**Redesigning a nanobody surface against the bacterial XisI protein**

The target is XisI, a bacterial protein, and the binder is a nanobody, a single antibody domain that recognises its partner mainly through three loops, CDR1, CDR2 and CDR3. The part of XisI in question poses a mixed chemical problem. It is rich in acid, with D29, E31, E49, D53, D77 and D80 all close by, yet between the charges lie greasy or aromatic patches formed by A32, V58, F101 and F109. It also exposes stretches of backbone around N78, D80 and F101 that can form hydrogen bonds. A binder must answer charge, grease and bare backbone together.

Every structure and every outcome below was computed; none was measured in a laboratory. Residues are numbered sequentially along each chain, not by an antibody scheme.

Target, XisI: MDSTNNQLNQYRAIIEQTLTDIANYIPQDNEAPHKTLFDRNADSYGVIEVGWDDYHRVHQFIIHVELINGKVWVQADNTDLNVTRELERAGIPKSAIVLGFHSPSVRPFTEYAIA

Starting nanobody: QVQLVESGGGLVQAGGSLRLSCAASGRTDKTLAMGWFRQAQGKEREFVATIFWRTGNTYYTNSVKGRFTISRDDATNTVYLQMNSLKPEDTAIYYCAAKGRYAPGNYYEEGAYNYWGQGTQVTVSS

The predicted pose of the binder on its target:
């Protein structure tokens, strides 16, 4: 129980730091700036872009990561980085990462967890 | 605006190789990724490979992993698809596509790409 809570807190810290680092690395655009949006109560973590590209509305999570049943779900990665590999590099094992943006039929052909 | 012109298609025997090229002109600093889709006769257009321009990160559909390699040449604004160990099921029209920085959707989704080439035919005979 204590080691499980410690691991979950370690995953939460890794997710927050990784997304913060990515958000700082991606060049800001004055028309559609991006920022982190973290909710530890729901274990939902993102980088959101909000603004206008000329007459086109920009409103999207460019990264969305959830912690579900002890695993890190990469729900969206619409960046030119690889948030999954950054999470691995920061200490989350492949067996604890689910590529949520892939359908269940695709996930067995990846090196990551199915669920 | 981005204009895309594909070349390099043709007829090839199974087990052979082809290299597709996609020359981009008018490309803005707001292009996030360029990639390839293909459409076999009677089928929906499907994702093949993409490369993210700034970082060089690449992604492939499972059926082409280990056989196809996407690359870019910044000097000529050209993206390449090296296709090795070709199979008859690779026969399709191959389309080059470009994804704008703010376009919603993931790199494997056809609807996430704003600009498209006219396509080049690849035919793999058995």
């Amino acid at each position: 129980m204590d080691s499980t809570n410690n691991q979950l807190n370690q995953y939460r810290a890794i997710i927050e730091q990784t997304l913060t680092d990515i958000a700082n690395y991606i060049p800001q655009d004055n028309e559609a700036p991006h920022k982190t949006l973290f909710d530890r109560n729901a274990d939902s973590y993102g980088v959101i872009e909000v603004g206008w590209d000329d007459y086109h509305r920009v409103h999207q999570f460019i990264i969305h990561v959830e912690l579900i049943n002890g695993k890190v779900w990469v729900q969206a990665d619409n960046t030119d980085l690889n948030v999954t590999r950054e999470l691995e590099r920061a200490g989350i094992p492949k067996s604890a990462i689910v590529l949520g943006f892939h359908s269940p039929s695709v996930r067995p052909f990846t090196e990551y967890a199915i669920a | 605006q981005v204009q895309l012109v594909e070349s390099g298609g043709g007829l090839v025997q199974a087990g052979g190789s082809l290299r597709l090229s996609c020359a981009a002109s008018g490309r803005t600093d707001k292009t996030l990724a360029m990639g390839w889709f293909r459409q076999a006769q009677g089928k929906e257009r499907e994702f093949v490979a993409t490369i993210f321009w700034r970082t060089g990160n690449t992604y492939y559909t499972n059926s082409v992993k280990g056989r196809f390699t996407i690359s870019r040449d910044d000097a000529t604004n050209t993206v390449y698809l090296q296709m090795n160990s070709l199979k008859p099921e690779d026969t399709a029209i191959y389309y080059c596509a470009a994804k704008g920085r703010y376009a919603p959707g993931n790199y494997y989704e056809e609807g996430a790409y704003n600009y498209w080439g006219q396509g080049t035919q690849v035919t793999v005979s058995s």

In the starting model, CDR1 and CDR2 of the nanobody gathered around the target's D80. K30 paired with E31 and D53, and R54 with D80. In CDR3, R101 paired with E49, Y102 lay among A32, E49, D53 and V58, and Y108 rested against F101 and H102. Each variant below was built on the running best at that point.

1. The first mutation was L32F, in CDR1. L32 of the nanobody lay against the target's D80. With L32F in place, binding to the target was predicted to be stronger than for the starting design, and the variant became the running best. F32 touched T79 as well as D80. Elsewhere in the binder, R54 gained a contact with P27, and Y59 a hydrogen bond to the backbone of L81. The larger, flat ring probably covered more of the target than leucine could.

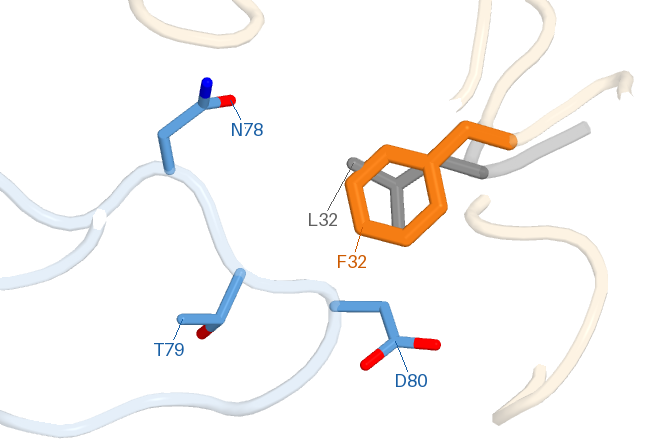
L32F in CDR1 of the nanobody, with the target's N78, T79 and D80 in blue, the old side chain in gray and the new one in orange. Dashes in these pictures mark polar contacts in a single prediction; the text goes by what most predictions agree on, which may be fewer bonds.

2. The same position was mutated again, F32Y, which adds one hydroxyl group to the ring. F32 was in contact with the target's T79 and D80. What the F32Y variant did to binding, relative to the running best, was reduce it greatly, according to the model, and F32 was kept. Y32 hydrogen-bonded to E49 and lay against E49 and N78, but the whole binder had settled in a different pose. The added polarity may have disfavoured the original arrangement; the new hydrogen bond did not make up for its loss.

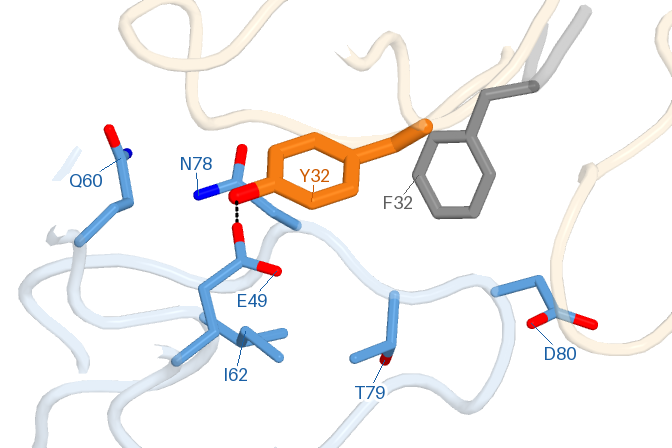
F32Y in CDR1, with the target's E49, Q60, I62, N78, T79 and D80.

3. Next came R101W, in CDR3. R101 formed a salt bridge with the target's E49. When R101W was introduced into the running best, predicted binding to the target was severely weakened, and the mutation was dropped. The model could not place this variant reliably, so no new contacts can be read. Tryptophan is large and aromatic but carries no charge, and it presumably could not replace arginine beside an acid.

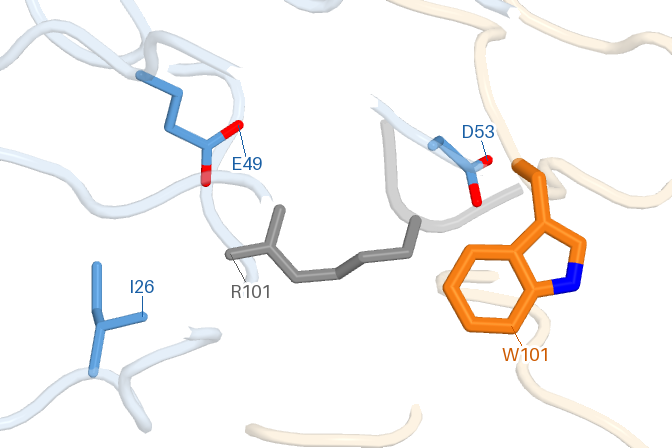
R101W in CDR3, laid onto the earlier design's pose, with the target's I26, E49 and D53.

4. W53M lay in CDR2. W53 had no lasting contact with the target. With W53M in place, binding to the target was predicted to be about the same as for the running best, which stayed as it was. M53 made no lasting contact either. Exchanging a large aromatic side chain for a slimmer one probably mattered little because neither met the target.

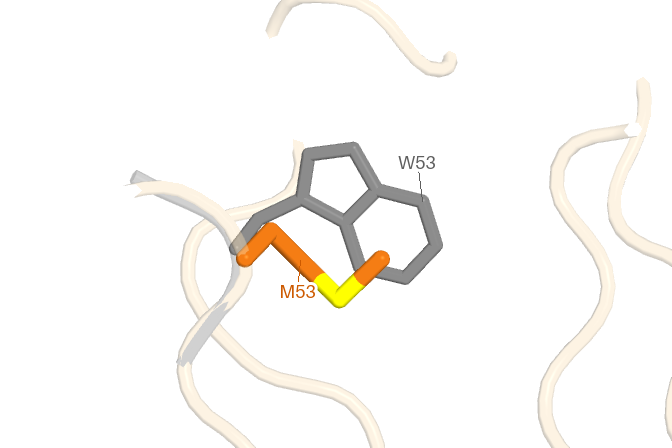
W53M in CDR2, where no target residue is close enough to be drawn.

5. T55Y was also in CDR2. T55 hydrogen-bonded to the backbone of the target's D80 and rested against that residue. What the T55Y variant did to binding, relative to the running best, was reduce it sharply in the computed result, and T55 was retained. The variant had no dependable placement on the target. Tyrosine also has a hydroxyl, but at the end of a much larger ring, so a hydroxyl without threonine's compact shape was apparently not enough.

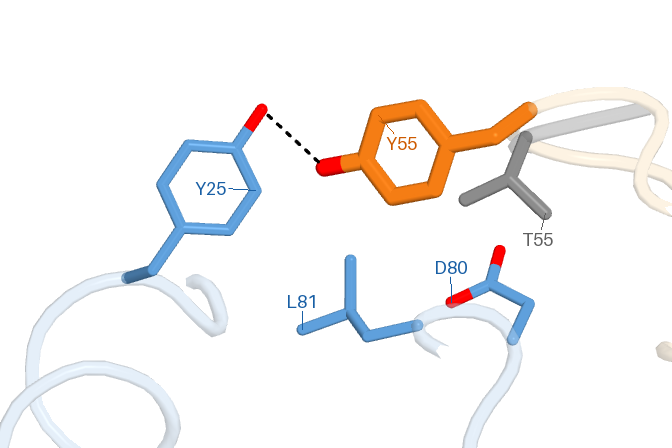
T55Y in CDR2, with the target's Y25, D80 and L81.

6. T31I changed a CDR1 residue next to F32. T31 had no steady contact with the target. When T31I was introduced into the running best, predicted binding to the target was left essentially unchanged, and the mutation was not carried forward. I31 also stayed clear of the target, while R54 lost its contact with P27. That contact therefore seems to have contributed little.

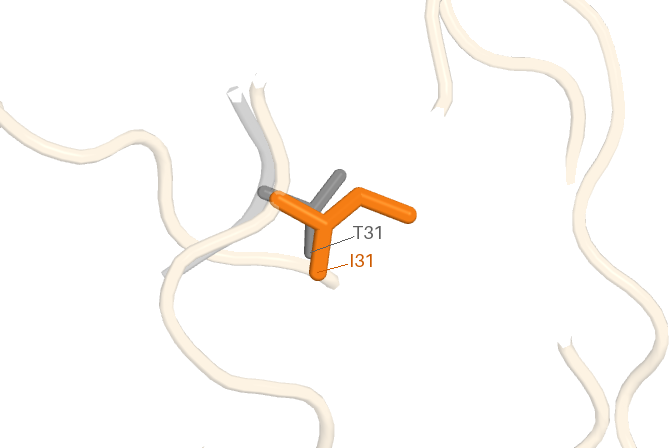
T31I in CDR1, where no target residue is close enough to be drawn.

7. Y102T altered the CDR3 residue with the most contacts. Y102 hydrogen-bonded to the target's D29 and lay against A32, E49, D53 and V58, while its backbone hydrogen-bonded to Q60. With Y102T in place, binding to the target was predicted to be far weaker than for the running best, and Y102 was kept. The model gave no trustworthy pose for the variant. Threonine keeps a hydroxyl but loses the ring, and is probably too small to span the same group of residues.

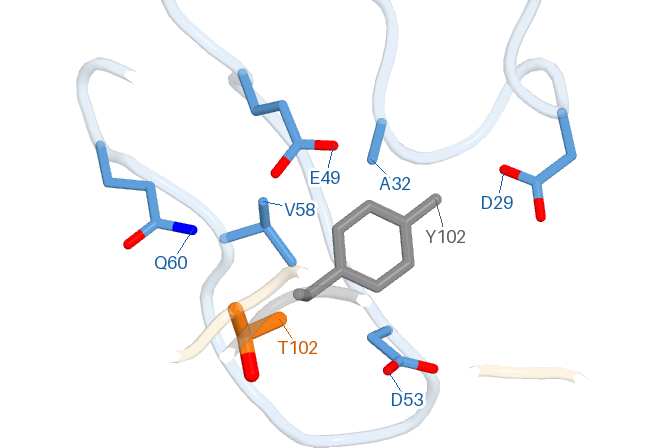
Y102T in CDR3, with the target's D29, A32, E49, D53, V58 and Q60.

8. T55N returned to CDR2. T55 still held the backbone of the target's D80 by a hydrogen bond and touched that residue. What the T55N variant did to binding, relative to the running best, was again a large predicted reduction, so T55 remained. Its position on the target was uncertain. Asparagine is polar and close to threonine in size, so neither polarity nor bulk alone explains the result. It does lack threonine's methyl group, as tyrosine does, and that may matter here.

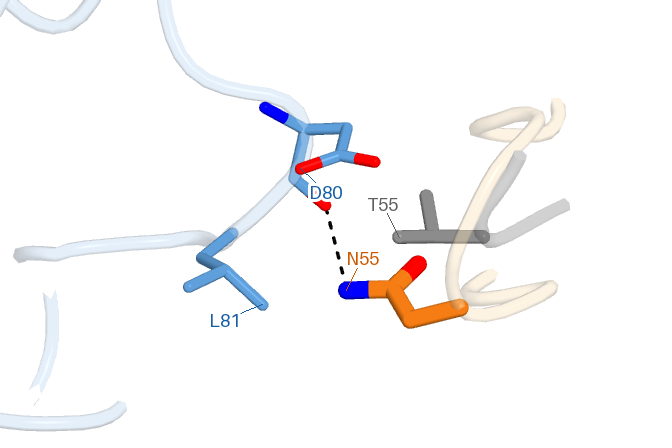
T55N in CDR2, with the target's D80 and L81.

9. Three mutations were combined: T31I + W53M + Y59L. T31 and W53 had no steady contact with the target, while Y59, in CDR2, hydrogen-bonded to the backbone of L81. When T31I + W53M + Y59L was introduced into the running best, predicted binding to the target was improved, and all three were carried forward. None of the new side chains held a steady target contact. In CDR3, however, N106 now hydrogen-bonded to the backbone of F101, and Y107 to N78 and its backbone. R54 lost P27, and Y108 lost its hydrogen bond to the backbone of F101. T31I and W53M had each been neutral alone, but Y59L was never tested alone, so the gain cannot be assigned. The new CDR3 hydrogen bonds may account for it.

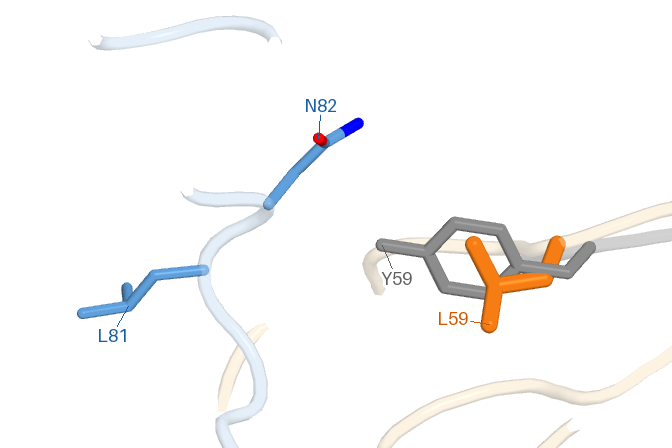
Y59L, one of the three mutations in this variant, with the target's L81 and N82.

10. N57Y was a further CDR2 mutation. N57 hydrogen-bonded to the backbone of the target's D80. With N57Y in place, binding to the target was predicted to be much weaker than for the running best, and N57 stayed. No reliable arrangement emerged for the variant. The likely difficulty is size: a bulky ring took the place of a small amide.

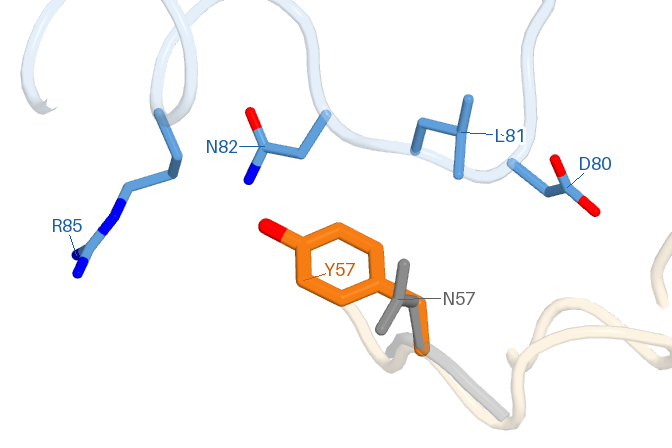
N57Y in CDR2, laid onto the earlier design's pose, with the target's D80, L81, N82 and R85.

11. F32K + F52I + N57W changed three residues in CDR1 and CDR2. F32 touched the target's T79 and D80, F52 touched D80, and N57 hydrogen-bonded to the backbone of D80. What the F32K + F52I + N57W variant did to binding, relative to the running best, was reduce it heavily by the model's estimate, and all three were discarded. The model did not settle on a pose. Lysine's positive charge near D80 did not rescue the variant, but the three effects cannot be separated. Two aromatic rings had been lost and a bulky one added.

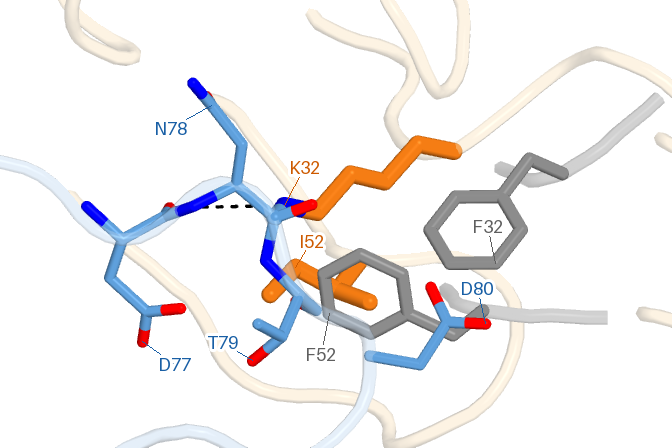
F32K and F52I, two of the three mutations in this variant, with the target's D77, N78, T79 and D80.

12. Y108L was in CDR3. Y108 rested against the target's F101 and H102. When Y108L was introduced into the running best, predicted binding to the target was badly weakened, and Y108 was kept. The variant could not be positioned with confidence. Leucine is greasy but has no ring, which suggests that an aromatic side chain is preferred beside F101 and H102.

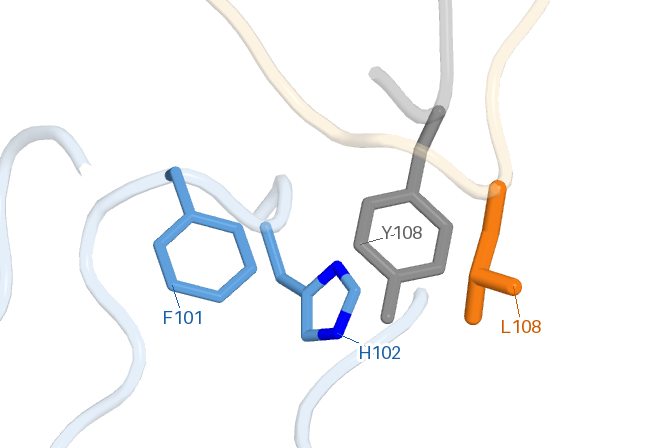
Y108L in CDR3, with the target's F101 and H102.

13. F32L + M53R + L59Y restored the starting residues at 32 and 59 and placed an arginine at 53. F32 touched the target's T79 and D80; M53 and L59 had no steady target contact. With F32L + M53R + L59Y in place, binding to the target was predicted to be far weaker than for the running best, which was left unaltered. The resulting model was too uncertain to show contacts. Loss of the F32 ring may have contributed, but nothing here separates it from the other two changes.

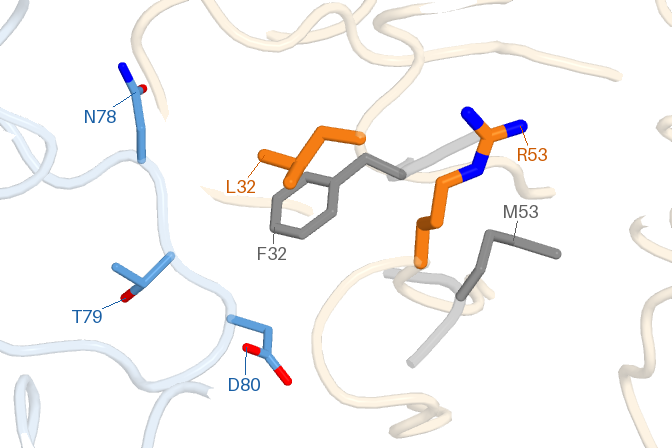
F32L and M53R, two of the three mutations in this variant, with the target's N78, T79 and D80.

14. N106F took up a CDR3 residue that hydrogen-bonded to the backbone of the target's F101. What the N106F variant did to binding, relative to the running best, was lower it greatly in the prediction, and N106 was retained. F106 lay against A76, D77 and F101, and Y108 regained a hydrogen bond to the backbone of F101. These contacts look respectable, so they do not fully explain the loss. Phenylalanine cannot replace the amide's hydrogen bond, and that may be part of it.

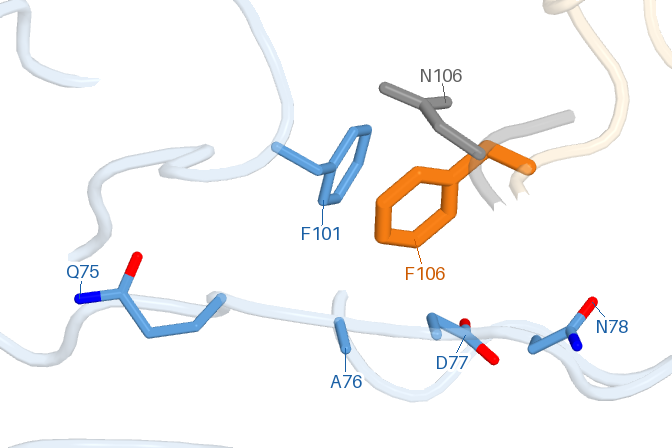
N106F in CDR3, with the target's Q75, A76, D77, N78 and F101.

15. F32Y + F52M + R54P again spanned CDR1 and CDR2. F32 touched the target's T79 and D80, F52 touched D80, and R54 formed a salt bridge with D80. When F32Y + F52M + R54P was introduced into the running best, predicted binding to the target was drastically weakened, and none of the three was kept. No firm pose was obtained. F32Y had been harmful alone in an earlier background, and proline cannot supply arginine's charge, but the share of each mutation remains unknown.

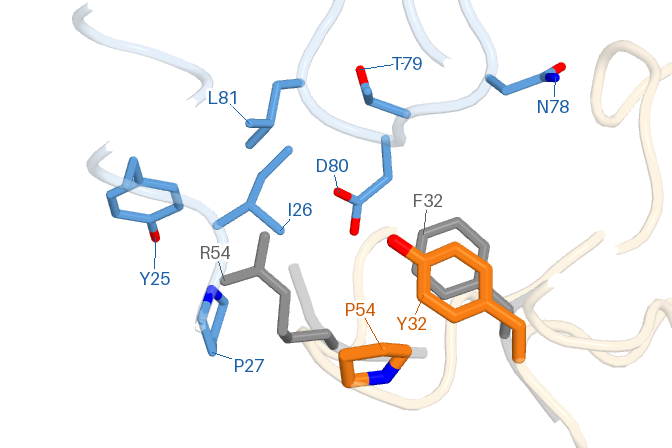
F32Y and R54P, two of the three mutations in this variant, with the target's Y25, I26, P27, N78, T79, D80 and L81.

16. Y107Q was in CDR3. Y107 hydrogen-bonded to the target's N78 and to the backbone of N78 and T79, and lay against both residues. With Y107Q in place, binding to the target was predicted to be stronger than for the running best, and the variant took its place. Q107 hydrogen-bonded to the backbone of D77 and T79 and still touched N78. A slimmer, polar amide probably suits this exposed backbone better than a bulky ring.

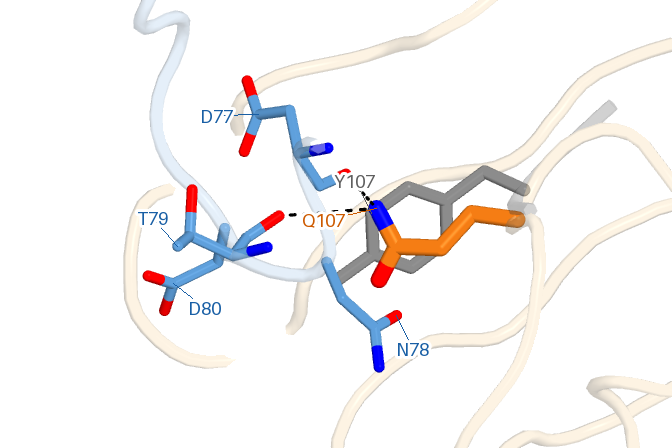
Y107Q in CDR3, with the target's D77, N78, T79 and D80.

17. F52D + Y102V + Q107N joined one CDR2 mutation to two in CDR3. F52 touched the target's D80. Y102 hydrogen-bonded to D29 and E31, lay against A32, E49, D53 and V58, and bonded through its backbone to Q60. Q107 hydrogen-bonded to the backbone of D77 and T79 and touched N78. What the F52D + Y102V + Q107N variant did to binding, relative to the running best, was reduce it severely, as modelled, and the mutations were rejected. Its placement was unreliable. An added acid near D80 and the loss of the tyrosine ring are both plausible causes, but they were not tested apart.

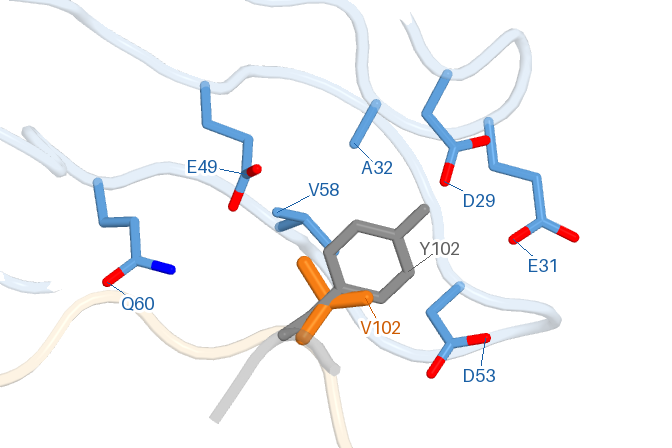
Y102V, one of the three mutations in this variant, laid onto the earlier design's pose, with the target's D29, E31, A32, E49, D53, V58 and Q60.

The best design overall was therefore the Y107Q variant, which differs from the starting nanobody by T31I + L32F + W53M + Y59L + Y107Q. Its binding was predicted to be far stronger than that of the start, with a confidently modelled interface. In it, R101 paired with D29 instead of E49.

Final nanobody: QVQLVESGGGLVQAGGSLRLSCAASGRTDKIFAMGWFRQAQGKEREFVATIFMRTGNTLYTNSVKGRFTISRDDATNTVYLQMNSLKPEDTAIYYCAAKGRYAPGNQYEEGAYNYWGQGTQVTVSS

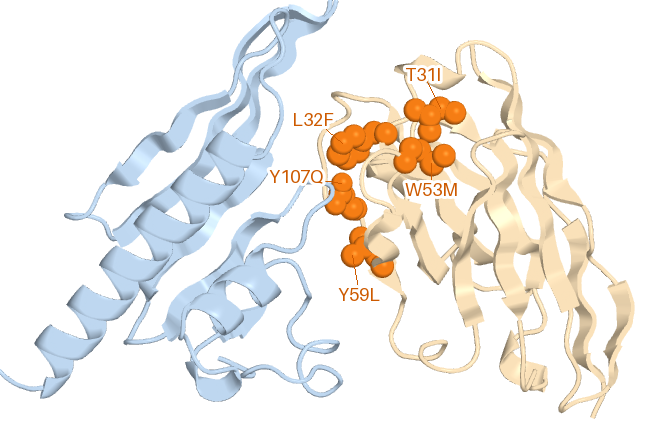
The whole final complex, with the target in pale blue, the binder in pale orange and the side chains that differ from the start as orange spheres.

**What this target wants from a binder**

The predictions favor a nanobody that surrounds D80 with CDR1 and CDR2 and reaches across the neighbouring surface with CDR3. At position 32 they favor phenylalanine, which did better than leucine and much better than tyrosine in single changes. Position 55 favors threonine, since both tyrosine and asparagine failed in the model, and position 57 favors a small amide over a bulky ring. F52 and R54 also meet D80, and keeping them seems prudent, but they were changed only alongside other residues, so their individual worth is unproven.

In CDR3, the predictions favor tyrosine at 102, where a ring and a hydroxyl serve a mixed pocket, and tyrosine at 108, beside F101 and H102. They favor arginine over tryptophan at 101, close to the target's acids. Asparagine at 106 and glutamine at 107 suit the exposed backbone, where a larger aromatic residue was predicted to do worse at either position.

Positions 31 and 53 tolerated the single changes tried, as expected of residues without steady target contacts. The value of leucine at 59 is less certain, because it arrived with two other mutations. The main things to avoid are bulky rings at 55 and 57, loss of the aromatic residues at 102 and 108, and loss of the charge at 101. New contacts are not sufficient evidence of a better design: F32Y and N106F both gained some, and both were predicted to bind much more weakly.